# Side-chain swaps in an antibody Fv designed against Fis

The target is the DNA-binding protein Fis from Gammaproteobacteria.

Target sequence: MASLEEMELDKHRETLRQDIDKLVDKYLREIEWSVPDVDEQRARELILAEIEQHVKTLRGGSSLTA

Starting Fv, numbered sequentially along each chain: VH: QVQLLESGGKLVKPGGSLRLSCAASGFTDNNYRQIWIRQAPGKGLEWISYIGALSDMKIYADSLMGRFTISRDNAKNSLYLQMNSLRTEDTAVYYCARYKVPILIGGLLTPLEIHWGQGTLVTVSS VL: DIVMTQSPLSLPVTPGEPASISCRSSQSLLFSNGKNYLEWYLQKPGQSPQLLIYLASNRASGVPDRFSGSGSGTDFTLKISRVEAEDAGVYYCMQRLSPKLTFGGGTKVEIK

Computed backbone of the complex, before any changes:
């Protein structure tokens, strides 16, 4: 049974995915513009790793203490 | 065997529109920077547009004044150039090309890899 | 935009003789990584361009060693140590420091 939060989020899932795609694209463009010989695939992986690490921080939070 | 093949070039009147296609075959991936370059009869090479390998970065020569749009469809292995408000000075052979830049892998620099199509002729004339 | 200027515009050469083509850019092509983003292309009659030299001095695969590129910053040279008949065509330099690529005007090499 879906929660009210899940039901409301369902209305926005596609937009949320698109926003993440746009975020990755933004930093790929910044790097590509500045560096003539950027390895785009490597740069994309570095951007994704940074996003993943920050999401882990947000979910765990530095305010959580044992 | 990799190949790029342009199509769509034809005779059009000034003010008209035309869409060029560039079909890729034999490539193992589509992770290439892609460009359009044109050559007017008896003249040199002129870069006109760029689209990024993994990004949606699109760049145009200032001389186009916003009249052309580059796009791609990776599912169809194709690159496109939409040309609007055509002028007689747009008469040229249009080439597509795609390239991978040199990168360091294990201390070795990979070569610049570039592939060109054969070109398609666009004639803009009354 | 980075303007690329080539000289000469036309270069008649006797087979077996050396040839030299100059390319000058309106701004330095030397990036902070120590590389010069300058390529040389040959367009033979009726053909698409083909890469000869990348990053100023590296020969592309299959390019004979009679072709060499040199220079740094704003001044670059392509040399052919002994011109052969198949070397006829138009040579272009191109900068790739900026994604807004620009070509030189071309140098037509003719075999006399």
């Amino acid at each position: 049974m879906a929660s009210l939060e899940e039901m409301e989020l369902d209305k926005h899932r596609e937009t949320l995915r698109q926003d993440i795609d746009k975020l990755v694209d933004k930093y790929l463009r910044e790097i590509e513009w500045s560096v003539p010989d950027v390895d785009e695939q490597r740069a994309r992986e570095l951007i994704l790793a940074e996003i993943e690490q920050h999401v882990k921080t947000l979910r765990g939070g530095s305010s959580l203490t044992a | 065997q990799v190949q790029l093949l342009e199509s769509g070039g034809k005779l059009v009147k000034p003010g008209g529109s035309l869409r060029l296609s560039c079909a890729a075959s034999g490539f193992t991936d589509n992770n290439y920077r892609q460009i359009w370059i044109r050559q007017a009869p008896g003249k040199g090479l002129e870069w006109i547009s760029y689209i990024g390998a993994l990004s949606d970065m699109k760049i145009y020569a200032d001389s186009l004044m916003g009249r052309f749009t580059i796009s791609r469809d990776n599912a169809k292995n194709s690159l496109y150039l939409q040309m609007n408000s055509l002028r007689t000075e747009d008469t040229a052979v249009y080439y597509c090309a795609r390239y991978k830049v040199p990168i360091l892998i294990g201390g070795l620099l990979t070569p610049l890899e570039i592939h060109w199509g054969q070109g398609t002729l666009v004639t803009v004339s009354s | 935009d980075i303007v690329m200027t080539q000289s000469p515009l036309s270069l008649p050469v006797t087979p077996g003789e050396p040839a030299s083509i100059s390319c000058r850019s309106s701004q330095s092509l030397l990036f902070s990584n120590g590389k010069n983003y300058l390529e040389w292309y040959l367009q033979k009659p009726g053909q698409s361009p083909q890469l000869l030299i990348y990053l100023a001095s590296n020969r592309a695969s299959g390019v004979p060693d009679r072709f060499s590129g040199s220079g740094s910053g704003t001044d670059f040279t392509l040399k052919i140590s002994r011109v052969e008949a198949e070397d006829a065509g138009v040579y272009y330099c191109m900068q790739r420091l900026s994604p807004k690529l620009t070509f030189g005007g071309g140098t037509k090499v003719e075999i006399k």

However plausible they seem, all structures and binding effects described here are computed predictions, not measurements.

## Heavy CDR1 and CDR2

The first variant combines heavy Arg33→Lys and heavy Ile59→Val. Arg33 forms a salt bridge with target Glu40 and hydrogen-bonds to the backbone of target Pro36 and Val38, while Ile59 rests on target Trp33. In the presence of these swaps, predicted binding appears enhanced. Lys33 gives up Pro36 but bridges target Glu32 as well as Glu40, and Val59 still meets Trp33. Heavy Asn31 and Ser55 gain hydrogen bonds to target Asp39 and Glu40, respectively. A positive charge shared between the glutamates may help, although neither swap is tested alone. This variant becomes the template, the best design so far and the basis for further swaps.

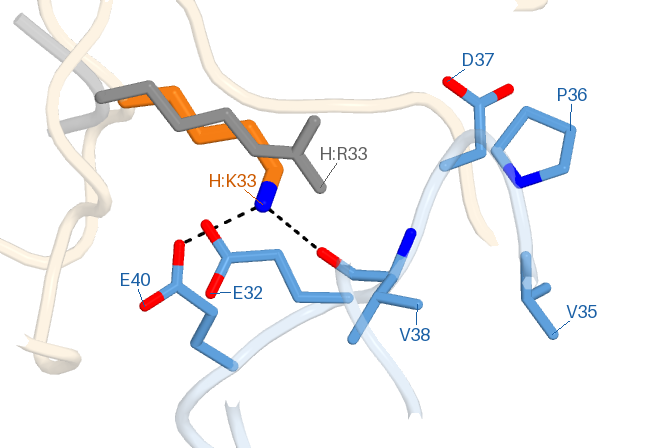
Heavy Arg33→Lys near target Glu32, Pro36, Val38 and Glu40, with the old side chain gray, the new one orange and target residues blue. These views use one predicted model apiece and draw its polar contacts as dashes; some don't hold up in repeat predictions, and the text doesn't count them.

Heavy Ser55→Gly is paired with heavy Val101→Ile in CDR3. Ser55 touches target Leu28 and hydrogen-bonds to Glu32 and Glu40; Val101 lies against target Asp37 and Asp39. Applied to the template, the pair yields a looser predicted binder. Ile101 adds target Val38, but Gly55 makes no stable contact, and neighbouring hydrogen bonds disappear. Losing the serine hydroxyl and loosening the loop are plausible causes.

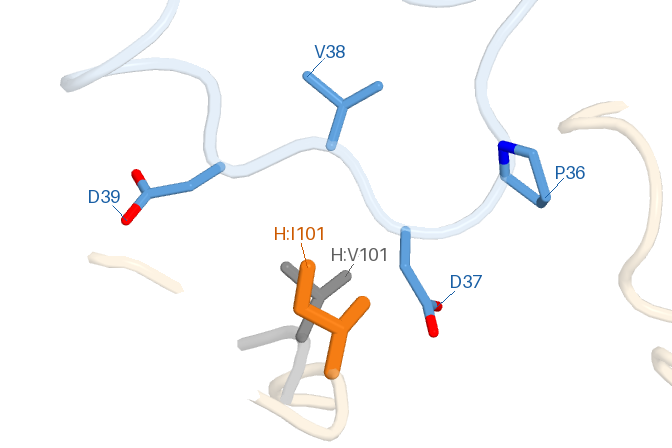
Heavy Val101→Ile beside target Asp37, Val38 and Asp39.

Heavy Leu54→Gln and Asp56→His both alter CDR2. Leu54 lies along target Glu40 and Gln41, and Asp56 bonds through its backbone to target Asp25, bringing like charges close. Introducing both gives a decline in computed binding. Gln54 keeps the leucine's contacts and His56 adds a hydrogen bond to Asp25, but heavy Asn31 trades target Asp39 for Gln41, and heavy Lys33 releases target Val38. These shifts may outweigh the relief of repulsion. The template stands.

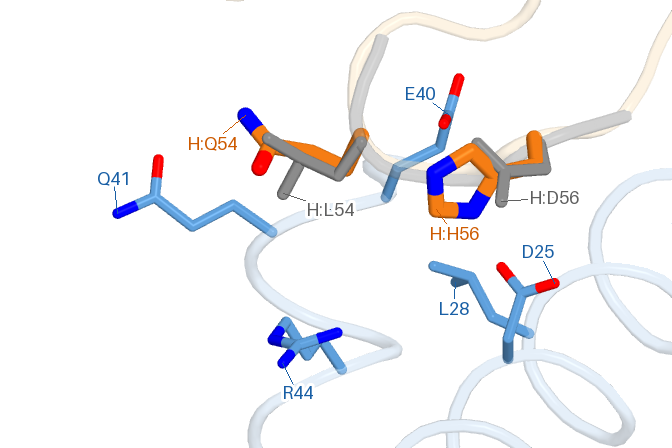
Heavy Leu54→Gln and Asp56→His with target Asp25, Glu40 and Gln41.

## Around target Trp33 and the flanking segments

Heavy Val59→Leu comes with light Tyr37→Ile. The valine touches target Trp33, and the tyrosine, in light CDR1, covers target Pro36 and Asp37. With these swaps, modelled binding appears diminished. Leu59 retains Trp33, but Ile37 reaches only Pro36, and heavy Lys33 and Ser55 lose hydrogen bonds. A short, branched side chain may be unable to span the target loop as a ring does.

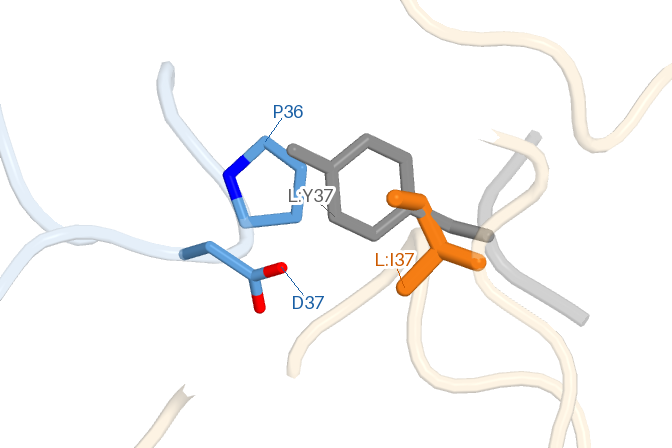
Light Tyr37→Ile beside target Pro36 and Asp37.

Heavy Ser55→Thr alters the residue bonded to target Glu32 and Glu40, while heavy Leu104→Met alters one that only grazes target Arg42. The result is a looser binder in the prediction. Met104 remains peripheral. Thr55 keeps its backbone bond to Glu40 but exchanges its side-chain bonds to the glutamates for one to target Asp25, suggesting that even an added methyl group redirects the hydroxyl.

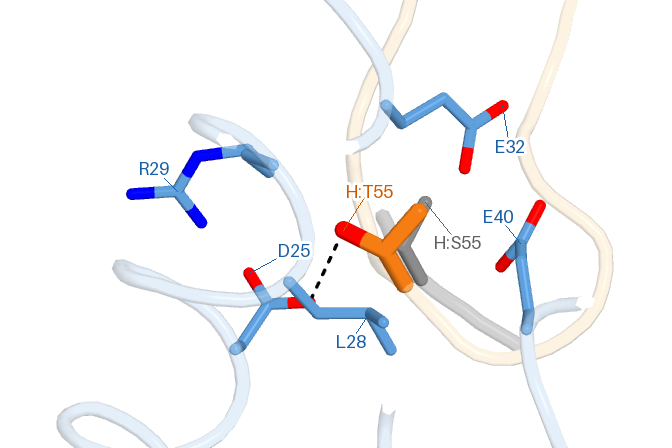
Heavy Ser55→Thr among target Asp25, Leu28, Glu32 and Glu40.

Heavy Asp56→Asn changes the acid next to target Asp25, and light Pro99→Leu changes a CDR3 residue resting on target Trp33. Together they bring an improvement in predicted binding. Asn56 keeps the backbone bond and settles against Asp25, while Leu99 touches target Glu32 as well as Trp33. Removing repulsion without adding bulk and burying more surface could each contribute. Both swaps enter the template.

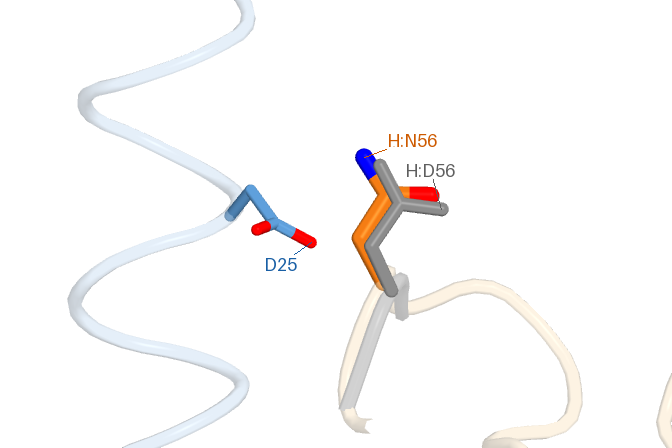
Heavy Asp56→Asn beside target Asp25.

## Heavy CDR2 and the target helix

Heavy Met57→Trp is combined with heavy Val101→Asn. Met57 lies across target Arg29, Glu32 and Trp33, and Val101 now touches only target Asp37. In their presence, predicted binding appears greatly diminished. Trp57 meets the same residues and Asn101 gains bonds to the backbone of target Pro36 and Val38, yet heavy Lys33, Tyr50 and Ser55 all lose contacts. A rigid ring may fit the helix less well than flexible methionine, disturbing its neighbours.

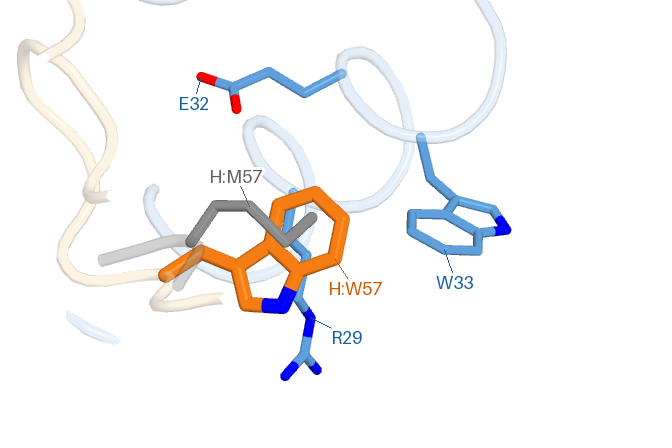
Heavy Met57→Trp against target Arg29, Glu32 and Trp33.

Heavy Ser55→Arg and Met57→Thr replace two residues that meet target Glu32. Applied together, they yield a far looser modelled binder. Arg55 forms salt bridges with target Asp25 and Glu32 but approaches the positive target Arg29. Thr57 hydrogen-bonds to Glu32 and no longer reaches Arg29, and heavy Lys33 loses its Glu32 salt bridge. The new polar contacts seem to displace existing ones.

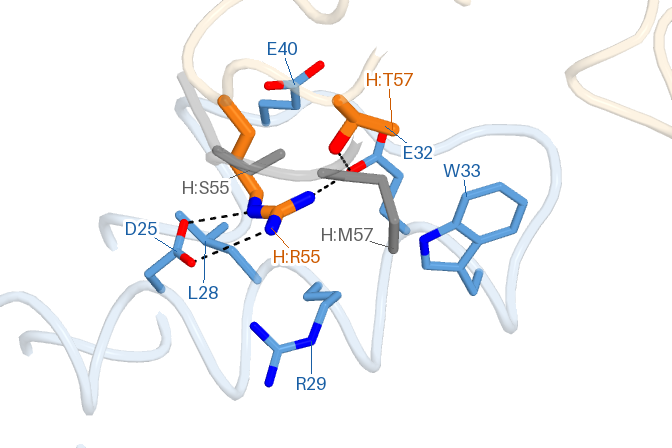
Heavy Ser55→Arg and Met57→Thr with target Asp25, Arg29, Glu32 and Trp33.

## The target loop and the rim

Heavy Ile105→Thr accompanies light Tyr37→Phe. Ile105 only skims target Arg42, whereas in this template Tyr37 both covers target Pro36 and Asp37 and hydrogen-bonds to the latter. Introducing them gives essentially no shift in computed binding, and the template is kept. Thr105 has no lasting contact, and Phe37 still covers both residues. Read alongside the isoleucine variant, this suggests that the ring matters more than its hydroxyl.

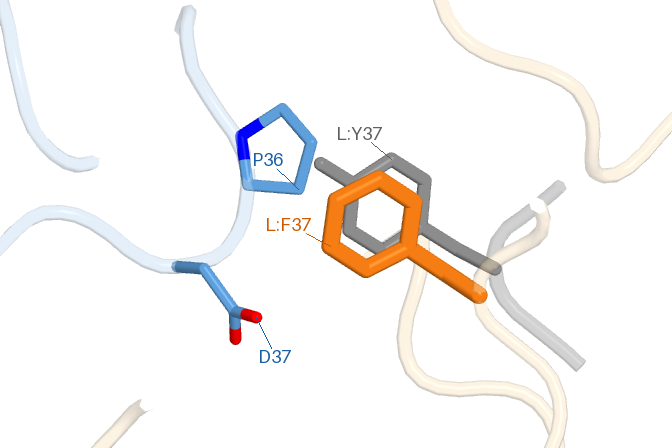
Light Tyr37→Phe beside target Pro36 and Asp37.

Heavy Asn31→Lys is paired with heavy Gly52→His. Asn31 hydrogen-bonds to target Asp39 and the Gln41 backbone, and Gly52 sits just within reach of target Glu32 and Glu40. With both swaps, predicted binding appears sharply diminished. The complex cannot be modelled reliably, so new contacts are unknown. Crowding at the glycine and loss of the asparagine's bonds are both possible explanations.

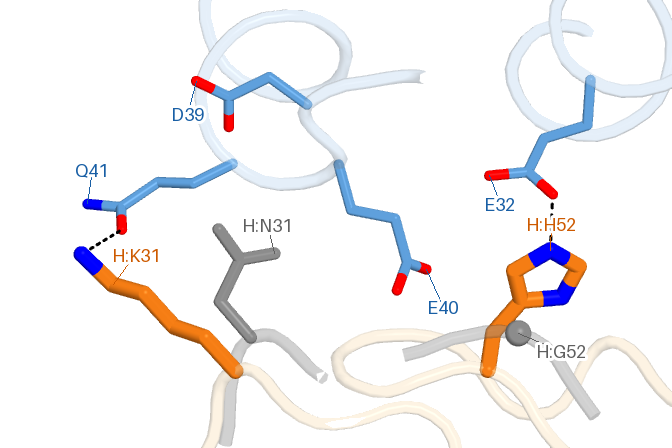
Heavy Gly52→His and Asn31→Lys with target Glu32, Asp39, Glu40 and Gln41.

Heavy Pro102→Arg and light Leu99→Arg add positive charge. Pro102 brushes target Asp37, and Leu99 lies against target Glu32 and Trp33. The pair yields a looser predicted binder. Arg102 finds no stable partner, while Arg99 touches target Trp33 and Pro36 and bonds to the backbone of Glu32 and Trp33. Neither forms a salt bridge, so the new charges may go uncompensated; losing the proline's rigidity could also matter.

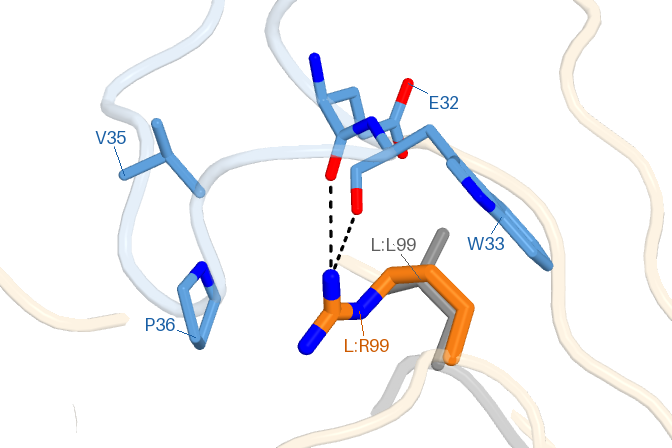
Light Leu99→Arg near target Glu32, Trp33 and Pro36.

Heavy Leu104→Tyr and light Leu55→Tyr, the latter in CDR2, replace residues in marginal contact with target Arg42 and Asp37, respectively. Introducing them produces no clear shift in modelled binding, so neither is carried forward. Tyr104 bonds through its backbone to Arg42, and light Tyr55 rests on and hydrogen-bonds to Asp37. Such bonds at the rim may do little more than replace bonds to water.

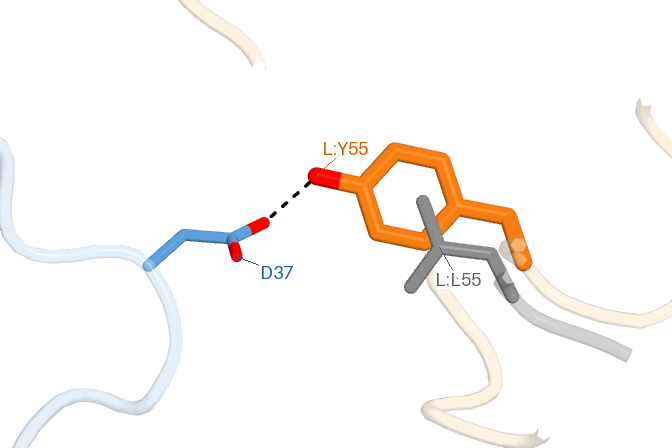
Light Leu55→Tyr beside target Asp37.

## Heavy CDR2 and the CDR3 loops

Heavy Met57→His alters the contact with target Arg29, Glu32 and Trp33, and heavy Val101→Thr that with target Asp37. In their presence, computed binding appears much diminished. Thr101 still touches Asp37, and His57 adds hydrogen bonds to Glu32 and Trp33. However, heavy Lys33 loses its Glu32 salt bridge and heavy Tyr50 no longer rests against that glutamate. As with threonine, a polar residue at heavy 57 may compete for Glu32.

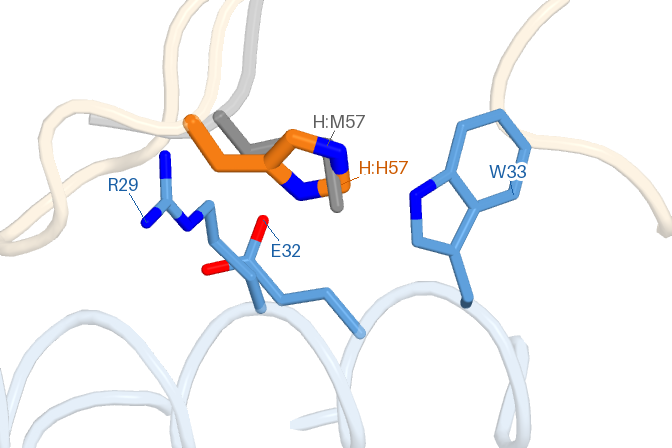
Heavy Met57→His against target Arg29, Glu32 and Trp33.

Heavy Ser55→Tyr comes with light Leu97→Glu. The serine sits among target Leu28, Glu32 and Glu40, and the leucine grazes target Pro36. These swaps yield a far looser predicted binder, with no dependable arrangement of the complex. Tyrosine may be too large for the serine's site, and glutamate may be repelled by the acidic loop, but there are no contacts to confirm either idea.

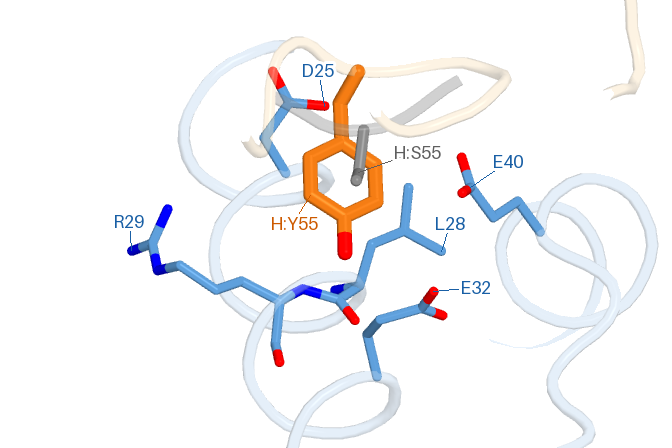
Heavy Ser55→Tyr among target Leu28, Glu32 and Glu40.

Heavy Gly52→Ala, close to target Glu32 and Glu40, is combined with heavy Val101→Thr, against target Asp37. Introducing them gives a decline in predicted binding. The contacts are unchanged and do not explain it. Since Thr101 accompanies a steeper fall when paired with His57, the histidine probably contributes to that larger loss.

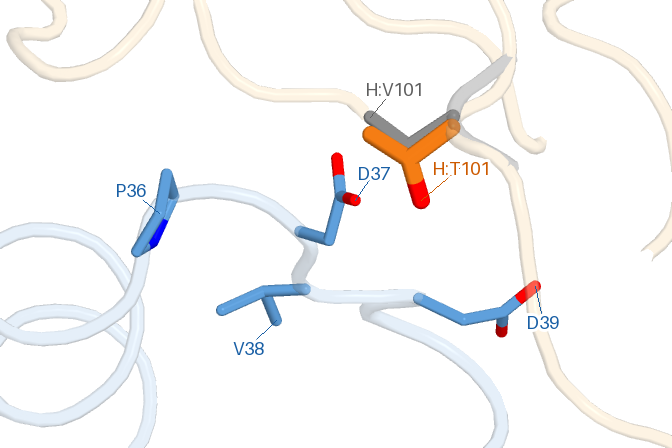
Heavy Val101→Thr beside target Pro36, Asp37, Val38 and Asp39.

## The resulting complex

The best design carries heavy Arg33→Lys, Ile59→Val and Asp56→Asn, together with light Pro99→Leu. It is predicted to bind far better than the starting Fv, although confidence in its modelled interface is only moderate.

Final sequence: VH: QVQLLESGGKLVKPGGSLRLSCAASGFTDNNYKQIWIRQAPGKGLEWISYIGALSNMKVYADSLMGRFTISRDNAKNSLYLQMNSLRTEDTAVYYCARYKVPILIGGLLTPLEIHWGQGTLVTVSS VL: DIVMTQSPLSLPVTPGEPASISCRSSQSLLFSNGKNYLEWYLQKPGQSPQLLIYLASNRASGVPDRFSGSGSGTDFTLKISRVEAEDAGVYYCMQRLSLKLTFGGGTKVEIK

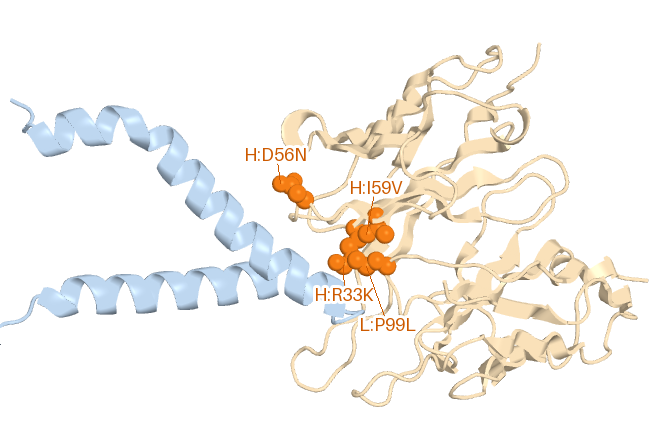
The whole final complex, with the target pale blue, the binder pale orange and side chains that differ from the start as orange spheres.

## What Fis asks of a binder

Because the swaps come in pairs, preferences at single positions are inferences. Around target Glu32 and Glu40, the predictions favor a lysine at heavy 33 that reaches both, a small hydroxyl at heavy 55 and glycine at heavy 52, with heavy Tyr50 and Leu54 alongside. Small neutral amides suit heavy 31, facing target Asp39, and heavy 56, facing target Asp25.

Around target Trp33, they favor nonpolar side chains: flexible methionine at heavy 57, valine at heavy 59 and leucine at light 99. The target loop from Val35 to Asp39 is best met by an aromatic ring at light 37 and valine at heavy 101. Light Phe31, light Arg96 with its salt bridge to target Asp37, and heavy Ile103 also hold this loop, but are never varied.

The predictions disfavor replacing heavy Ser55, enlarging heavy Gly52, placing rings or polar groups at heavy 57, and adding positive charge merely because the surface is acidic. New hydrogen bonds offer little at the rim, and tend to accompany poorer predicted binding when the existing network around target Glu32 and Glu40 gives way.